# Nanobody substitutions against an archaeal DUF1802 protein

The target is a DUF1802 family protein from Archaea.

Target sequence: MKNEALLPIWIEAANAVKKIAVNAVIIRDEPGDLRLKNQRGRPFCQVRIQRSHVGVYFLPIYYHPHLLLPEIKPALHGKTTLRFNQKNKSLVEFIAPQVNKILTVMDLY

Starting nanobody (VHH) sequence: QWQLVESGGGLVQAGGSLRLSCTASGFKVDRSIGGWYRQTAGNEREWVAWISSSGAAHYADSVKGRFTISRDNAKNTVYLQMNSLKPEDTAVYYCAAPVRLKIGGMYELYWGQGTPVTVSS

Predicted complex (target, then binder):
């Protein structure tokens, strides 16, 4: 696990999500683990430190995959999970616009 | 006024051990002290170890098996036990804590002043 990646990357990602998703319901917010639900009680987003990366999970993308930004696709693993490490940490700048896109369907799934 | 204070650094021969301490004072925001980083002159800070609020420990590959991170919540202190020290472990060691000042607020990463560690061959 690379030393400079996880906590600073997690902080930047978590802050980006919080800045945009102001109406999401915070159900966990501790260093390394941010979990949000929508107003209907369904999962919206998680930002979590994993063994070797920061994972950013968006359940709305499962139901609305066309909203995934092309710029952030290189971080995609599976259908709804973005993974960030030292190699691709520059892509974290696209998290805020990605959250802004999925706000249009925040309670539509 | 809050601060993070490192202690326990010093000069040690290769193969030796040191125990670093990081005590938070003046605050109990977010109850996690975070972890340890190190820096050599002219280089970026390198992550060393991190301990979660649940007590799960994570290590950089370069120190795995030699270093152990632990936390004493009653003392608001995080420890780094460094064994089998090598000359390449020579650095200034910093503890870091992610802090938010209010519920739902943004995180900032706060740093201690650093404690120097020199490992001689």

All structures and binding outcomes here come from computation, and none from measurement.

## CDR3 and the surface it faces

Q: Nanobody Pro98 (numbered sequentially along the chain) lies in CDR3 and rests against the target's Leu7 and Pro31. What does Pro98 to Ile do?

A: Predicted binding is stronger, and this variant becomes the current lead. Ile98 keeps target Leu7 and trades Pro31 for Ile11, so a branched hydrocarbon probably suits this nonpolar helix face. Elsewhere, binder Ile33 picks up target Pro31, binder Trp47 meets target Ala5, and binder Glu44 forms a salt bridge with target Lys89. Binder Arg100 loses its packing against target Asp29.

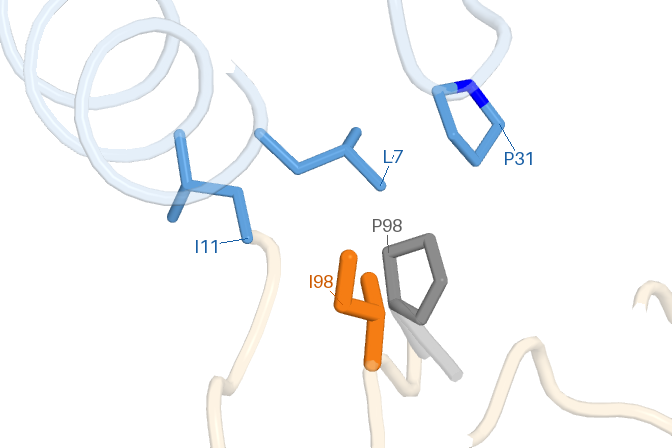
Pro98 to Ile beside target Leu7, Ile11 and Pro31, with the old side chain gray, the new one orange and target residues blue. The close-ups each come from a single predicted structure, whose polar contacts are dashed; the discussion ignores those that don't recur across predictions.

Q: Binder Arg100 forms a salt bridge with target Asp29 and hydrogen-bonds to its backbone, but also lies near the target's positive Lys18. How does Arg100 to Tyr fare?

A: It ranks about the same, so the current lead keeps arginine. Tyr100 only grazes target Lys18 and Asp29. Losing an attraction and relieving a repulsion may roughly cancel.

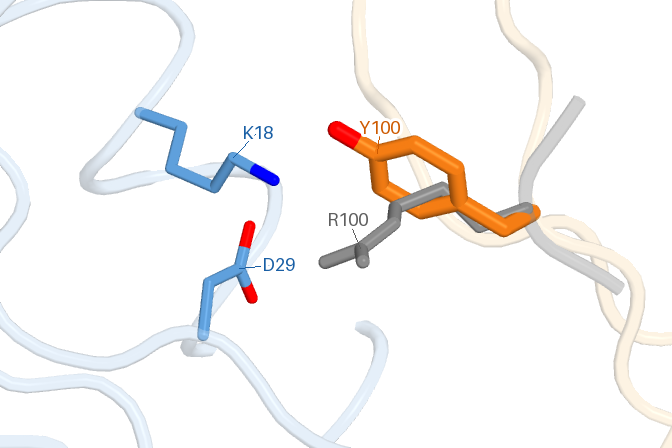
Arg100 to Tyr, with target Lys18 and Asp29.

Q: In CDR3, Leu101 has no steady target contact, Gly105 hydrogen-bonds through its backbone to target Lys18, and Met106 lies against target Asn15, Lys18 and Lys19. What follows from Leu101 to Asn, Gly105 to Arg and Met106 to Leu together?

A: The variant outperforms the current lead in silico, and all three substitutions are carried forward. Arg105 retains the backbone bond, adds a hydrogen bond to the backbone of target Lys18 and packs against that residue. Leu106 keeps methionine's partners, and Asn101 stays off the target. Binder Tyr107 and Leu109 lose packing with target Asp29 and Ile11, respectively. Arginine's reach is a plausible source of the gain, though no substitution is tested alone.

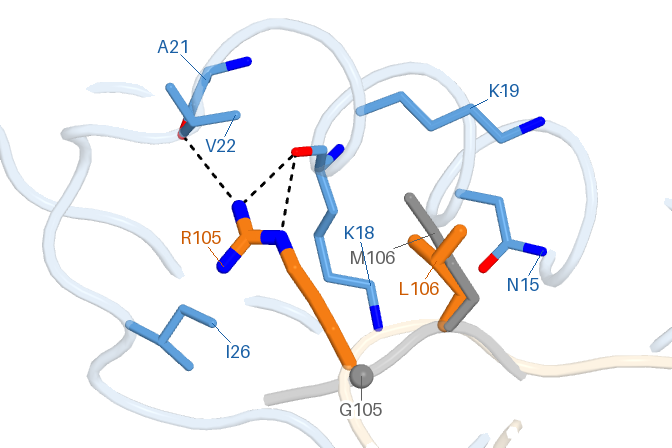
Gly105 to Arg and Met106 to Leu, with target Asn15, Lys18, Lys19, Ala21, Val22 and Ile26.

Q: Binder Tyr107 nestles among target Trp10, Ile11 and Pro31, hydrogen-bonds to the backbone of target Asp29, and uses its own backbone to bond with target Asn15. Binder Leu106 covers target Asn15, Lys18 and Lys19, while binder Leu109 now touches target Pro8. What about Leu106 to Phe, Tyr107 to Glu and Leu109 to Gly?

A: Predicted binding is far weaker. The nanobody cannot be placed reliably on the target, so its new contacts are unknown. A carboxylate in a largely nonpolar site could be costly, but the other substitutions may share the blame.

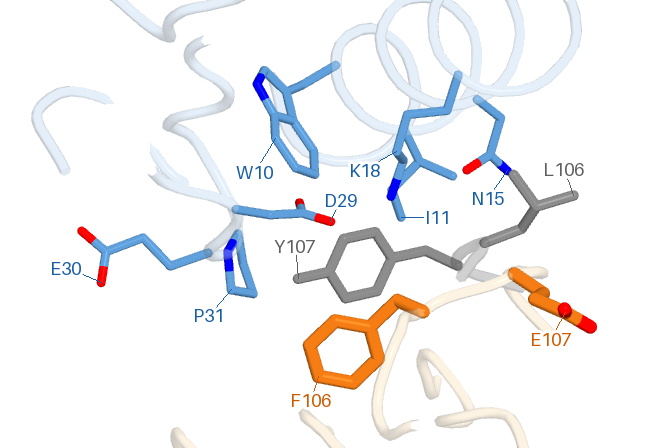
Leu106 to Phe and Tyr107 to Glu, overlaid on the earlier design's pose, with target Trp10, Ile11, Asn15, Lys18, Asp29, Glu30 and Pro31.

## Along the target's helix, from Glu4 to Lys19

Q: Trp50 in CDR2 lies against target Glu4 and Leu7 and hydrogen-bonds to the Glu4 backbone, while binder Arg105 engages target Lys18. What is the effect of Trp50 to Val with Arg105 to Glu?

A: The pair ranks far lower than the current lead. Val50 touches only target Glu4, and Glu105 keeps only its backbone bond to target Lys18, although binder Tyr107 regains packing with target Asp29. An acid beside a lysine looks attractive, yet no salt bridge appears. Lost packing and hydrogen bonding at either site could explain the drop.

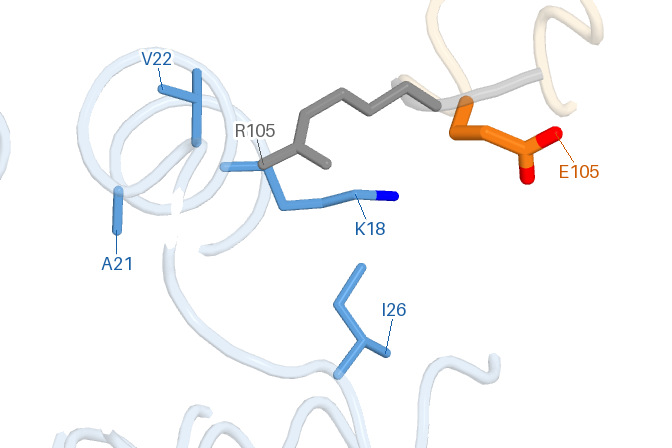
Arg105 to Glu, with target Lys18, Ala21, Val22 and Ile26.

Q: Binder Arg100 pairs with target Asp29, and binder Arg105 and Leu106 gather around target Lys18. Suppose all three become aromatic, through Arg100 to Tyr, Arg105 to Tyr and Leu106 to Trp?

A: The combination is predicted to weaken binding. Tyr100 hardly reaches the target, Tyr105 retains just the backbone bond to target Lys18, and Trp106 touches target Asn15 but neither lysine. Arg100 to Tyr alone makes little difference in the earlier lead, which points tentatively to positions 105 and 106.

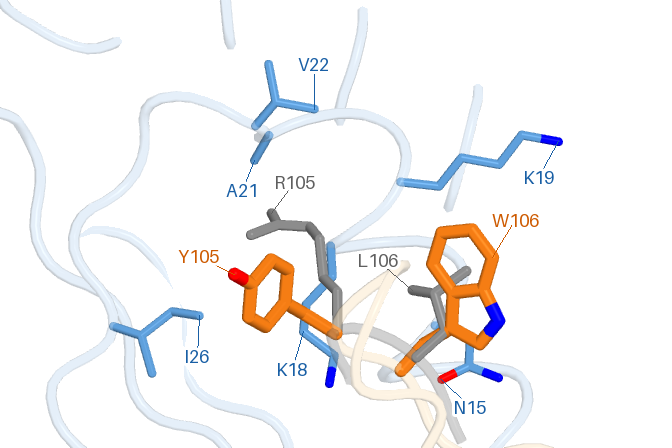
Arg105 to Tyr and Leu106 to Trp, with target Asn15, Lys18, Lys19, Ala21, Val22 and Ile26.

Q: Leu109, near the end of CDR3, sits against target Pro8. How does Leu109 to Tyr compare?

A: It underperforms in silico by a wide margin. Tyr109 touches both Pro8 and Ile11 of the target, and binder Tyr107 gains packing with target Asp29. These added contacts do not explain the result, and they show that touching more of the target need not improve a design.

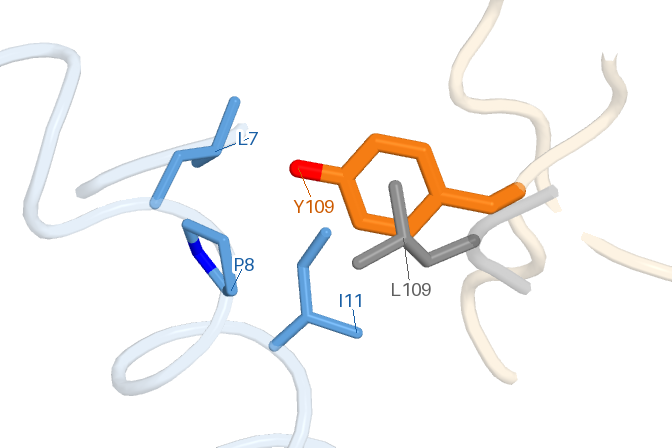
Leu109 to Tyr, with target Leu7, Pro8 and Ile11.

## The CDR1 and CDR2 side

Q: Ile33 in CDR1 contacts target Leu7 and Pro31, His58 in CDR2 packs and hydrogen-bonds with target Glu4, and binder Arg100 bridges to target Asp29. What happens with Ile33 to Ala, His58 to Asn and Arg100 to Tyr?

A: The variant ranks lower. Ala33 has no steady contact, Asn58 keeps the hydrogen bond without the packing, and Tyr100 only brushes the target. Binder Trp50 loses its bond to the backbone of target Glu4, and binder Arg105 loses its side-chain hold on target Lys18, while binder Tyr107 gains target Glu30. The smaller side chains at 33 and 58 may cover the target less well, but their effects cannot be separated.

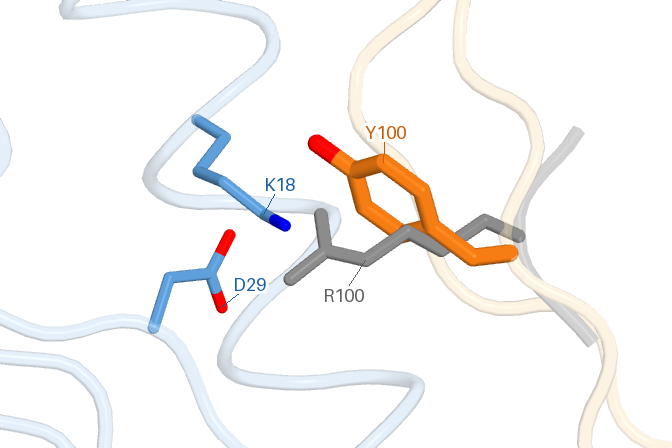
Arg100 to Tyr, shown near target Lys18 and Asp29.

Q: Ser32 in CDR1 makes no lasting contact with the target. What does Ser32 to Leu do?

A: Predicted binding is weaker. Leu32 also stays off the target, but binder Trp50 loses its hydrogen bond to the backbone of target Glu4. The effect may be indirect, with the larger side chain shifting nearby loops.

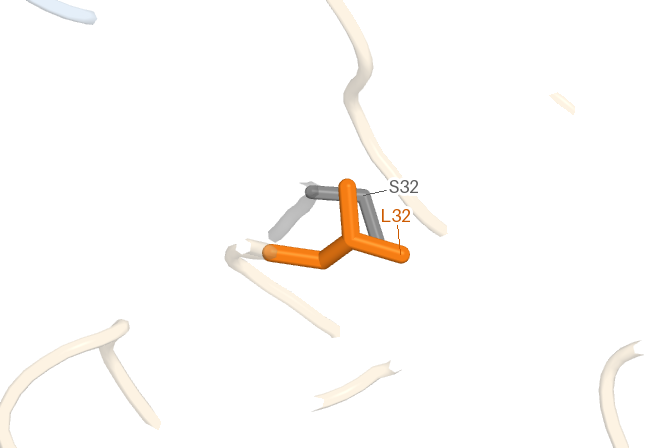
Ser32 to Leu, with no target residue near enough to be drawn.

## CDR3 around target Ile11, Lys18 and Asp29

Q: Binder Ile98 contacts target Leu7 and Ile11, while binder Arg100 and Tyr107 both bond to the backbone of target Asp29. Where do Ile98 to Tyr, Arg100 to Tyr and Tyr107 to Leu leave the design?

A: It ranks far lower than the current lead. Tyr98 keeps isoleucine's partners, and Tyr100 merely skims target Asp29, Glu30 and Pro31. Leu107 retains target Ile11, Pro31 and Asn15 but loses Trp10 and the Asp29 bond. Binder Trp50 also loses its bond to target Glu4. Leucine lacks tyrosine's ring and hydroxyl, which may matter more when Arg100 is gone too.

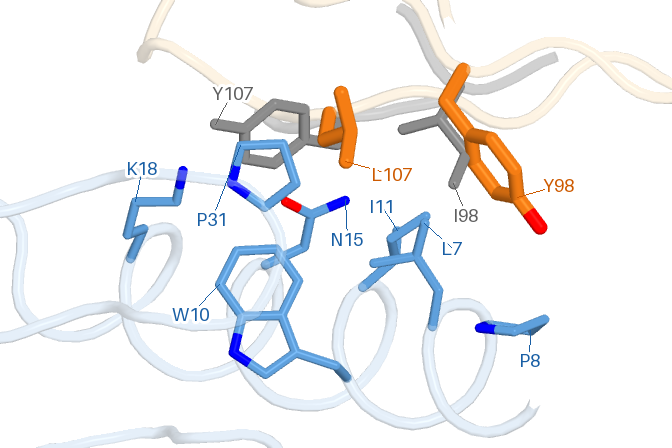
Ile98 to Tyr and Tyr107 to Leu, with target Leu7, Pro8, Trp10, Ile11, Asn15, Lys18 and Pro31.

Q: Between them, binder Ile98 and Tyr107 cover target Leu7, Trp10, Ile11 and Pro31. What comes of Ile98 to Thr with Tyr107 to Lys?

A: This pair is predicted to weaken binding greatly, and no trustworthy arrangement of the complex emerges. Both substitutions bring more polar side chains to a hydrophobic patch, a likely problem, though there are no contacts to confirm it.

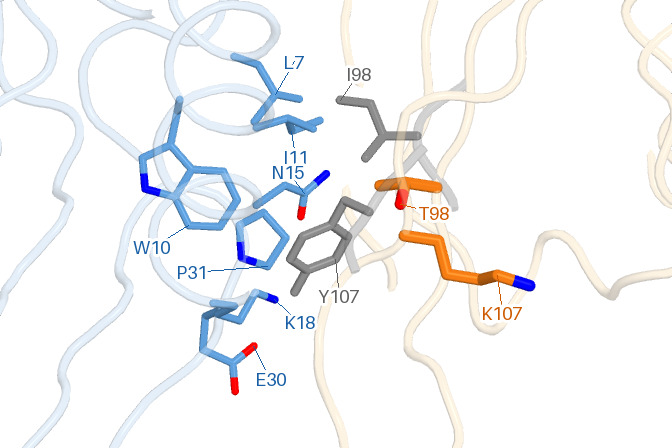
Ile98 to Thr and Tyr107 to Lys, with target Leu7, Trp10, Ile11, Asn15, Lys18, Glu30 and Pro31.

Q: Binder Arg100 pairs with target Asp29, binder Arg105 holds target Lys18, and binder Leu106 spans target Asn15, Lys18 and Lys19. How do the neutral polar substitutions Arg100 to Gln, Arg105 to Gln and Leu106 to Thr perform?

A: They underperform heavily in silico. Gln100 hydrogen-bonds to target Asp29 without a salt bridge, Gln105 keeps only its backbone bond, and Thr106 loses target Lys18. A bond to the backbone of target Glu4 passes from binder Trp50 to binder Tyr37, and binder Tyr107 gains packing with target Asp29. Removing positive charge near the target's lysines apparently does not repay the lost contacts.

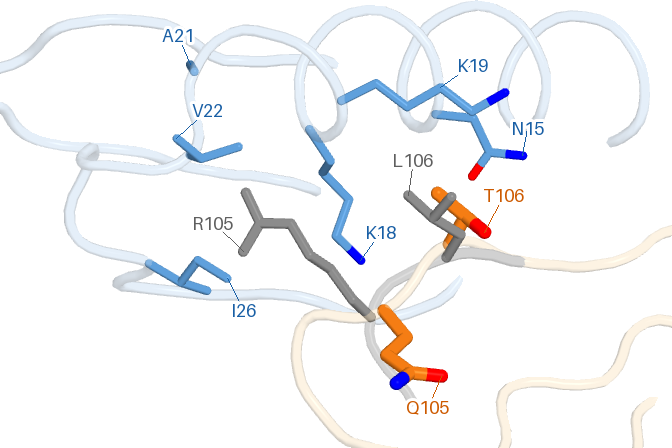
Arg105 to Gln and Leu106 to Thr, with target Asn15, Lys18, Lys19, Ala21, Val22 and Ile26.

Q: Binder Ile98 rests on target Leu7 and Ile11. What does Ile98 to Gly do on its own?

A: Predicted binding is much weaker. Gly98 scarcely touches either residue, and binder Leu106 loses target Lys18. Binder Arg100 and Tyr107 gain packing with target Asp29, and binder Leu109 with target Ile11, without making up the difference. Glycine probably leaves a gap over the hydrophobic patch and may also loosen the loop.

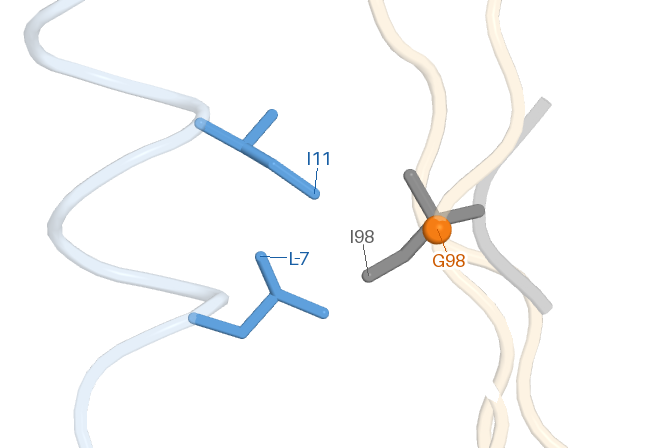
Ile98 to Gly, with target Leu7 and Ile11.

Q: Binder His58 meets target Glu4, binder Leu106 lies on target Asn15, Lys18 and Lys19, and binder Tyr107 bonds to the backbone of target Asp29. What about His58 to Asn, Leu106 to Ala and Tyr107 to Phe?

A: This variant ranks lower. Asn58 keeps only a hydrogen bond to target Glu4, and Ala106 has little contact left. Phe107 preserves the ring packing and adds target Glu30, but has no hydroxyl for target Asp29. The decline is milder than in the preceding variants that replace Tyr107, suggesting that the ring matters, although the accompanying substitutions differ.

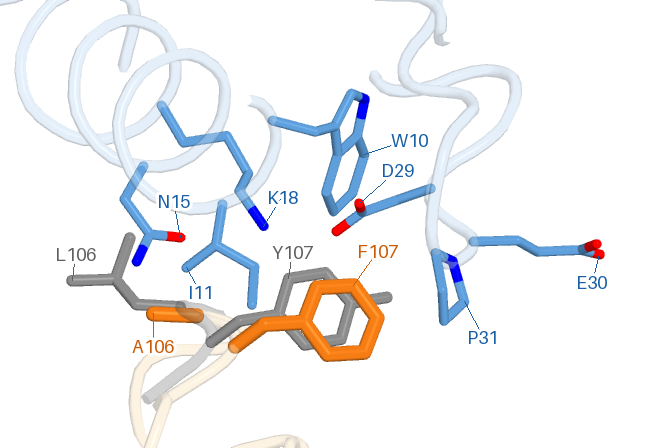
Leu106 to Ala and Tyr107 to Phe, with target Trp10, Ile11, Asn15, Lys18, Asp29, Glu30 and Pro31.

## The base of CDR3 and its neighbours

Q: Binder Leu109 still touches target Pro8. How does Leu109 to Gln fare?

A: It is predicted to weaken binding. Gln109 touches the same proline, so the contacts offer no explanation. A polar amide may simply suit that nonpolar ring less well than leucine does.

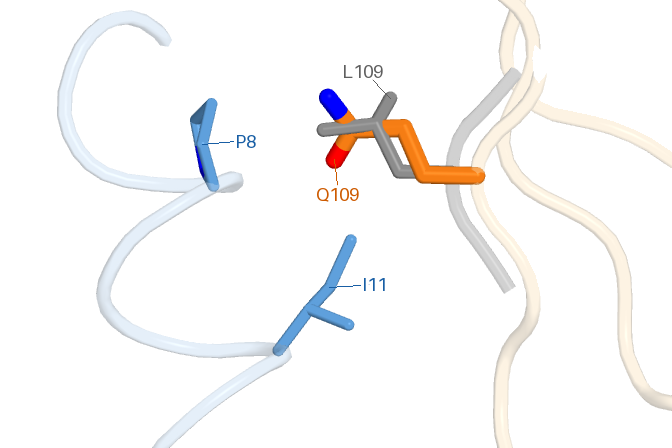
Leu109 to Gln, with target Pro8 and Ile11.

Q: Neither Gly34 in CDR1 nor Val99 in CDR3 has a steady target contact. What is the effect of Gly34 to Met with Val99 to Thr?

A: The variant ranks higher and becomes the current lead, carrying both substitutions. Neither new residue settles against the target, but binder Tyr107 regains packing with target Asp29. That contact also appears in lower-ranking variants, so it is not a sufficient explanation. One or both substitutions may support the binding loops from within the nanobody.

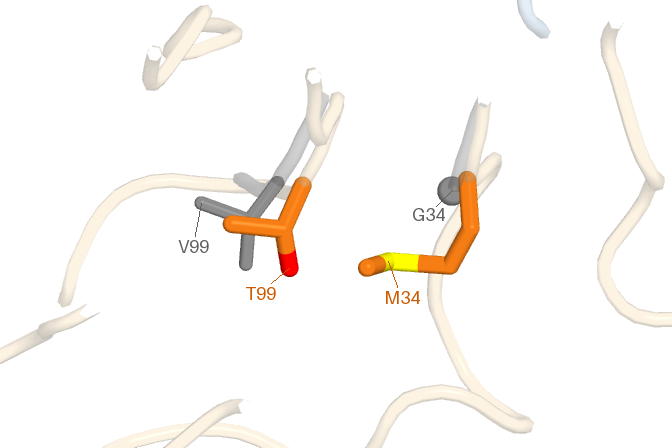
Gly34 to Met and Val99 to Thr, with no target residue close enough to be shown.

Q: Binder Ile98 covers target Leu7 and Ile11, and binder Arg100 bridges to target Asp29. Binder Tyr107 sits among target Trp10, Ile11 and Pro31, now bonding to both the backbone and side chain of that aspartate. What follows from Ile98 to Val, Arg100 to His and Tyr107 to Ile?

A: Predicted binding is far weaker. Val98 exchanges target Leu7 for Pro31, and His100 only grazes target Asp29. Ile107 trades target Ile11 for Glu30 and keeps its backbone bond to target Asn15, but makes no hydrogen bond to target Asp29. Depriving the aspartate of its polar partners probably contributes, as may the altered hydrophobic packing.

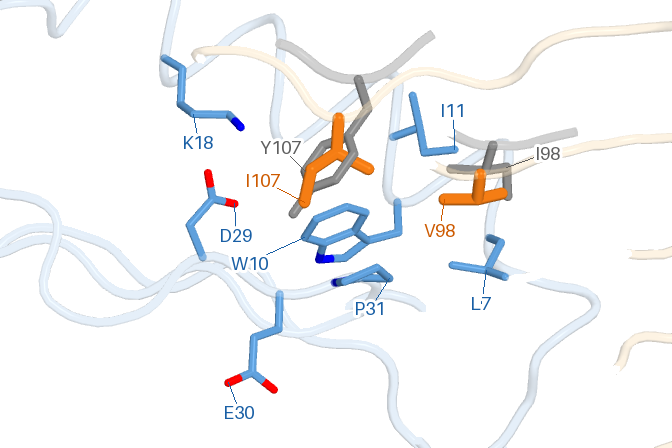
Ile98 to Val and Tyr107 to Ile, with target Leu7, Trp10, Ile11, Lys18, Asp29, Glu30 and Pro31.

## The whole interface

The best design overall combines Gly34 to Met, Pro98 to Ile, Val99 to Thr, Leu101 to Asn, Gly105 to Arg and Met106 to Leu. It ranks far higher than the starting nanobody, and its interface is predicted with confidence.

Final sequence: QWQLVESGGGLVQAGGSLRLSCTASGFKVDRSIMGWYRQTAGNEREWVAWISSSGAAHYADSVKGRFTISRDNAKNTVYLQMNSLKPEDTAVYYCAAITRNKIGRLYELYWGQGTPVTVSS

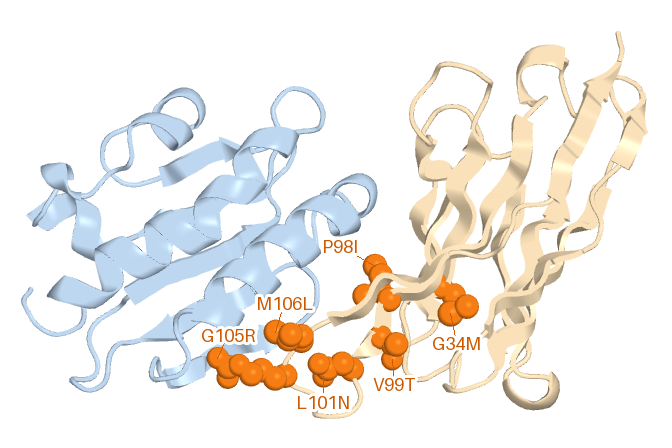
The final complex, with the target pale blue, the binder pale orange and side chains that differ from the start as orange spheres.

The predictions favor a binder that covers the target's hydrophobic Leu7, Trp10, Ile11 and Pro31 while offering hydrogen bonds to nearby Asp29. Isoleucine at binder position 98 has the clearest support from single substitutions. Tyrosine at 107 supplies both a ring and a hydroxyl, and every variant replacing it ranks lower, though always with other changes present.

Around target Lys18, the favored binder pair is a long hydrogen-bond donor, Arg105, beside an aliphatic Leu106. Against target Pro8, binder Leu109 is preferred to tyrosine or glutamine. Binder Arg100 provides a salt bridge to target Asp29, although tyrosine is tolerated there as a lone substitution. Binder Ile33 extends the hydrophobic cover, binder Trp47, Trp50 and His58 surround target Glu4, and binder Glu44 pairs with target Lys89. Behind the interface, binder Met34 and Thr99 are favored together, and Ser32 is preferred to leucine.

The predictions argue against removing the side chain at binder position 98. With less certainty, since these changes come in combinations, they also disfavor a charged or aliphatic residue at 107, bulky aromatics at 105 and 106, and smaller side chains at 33, 50, 58 or 106.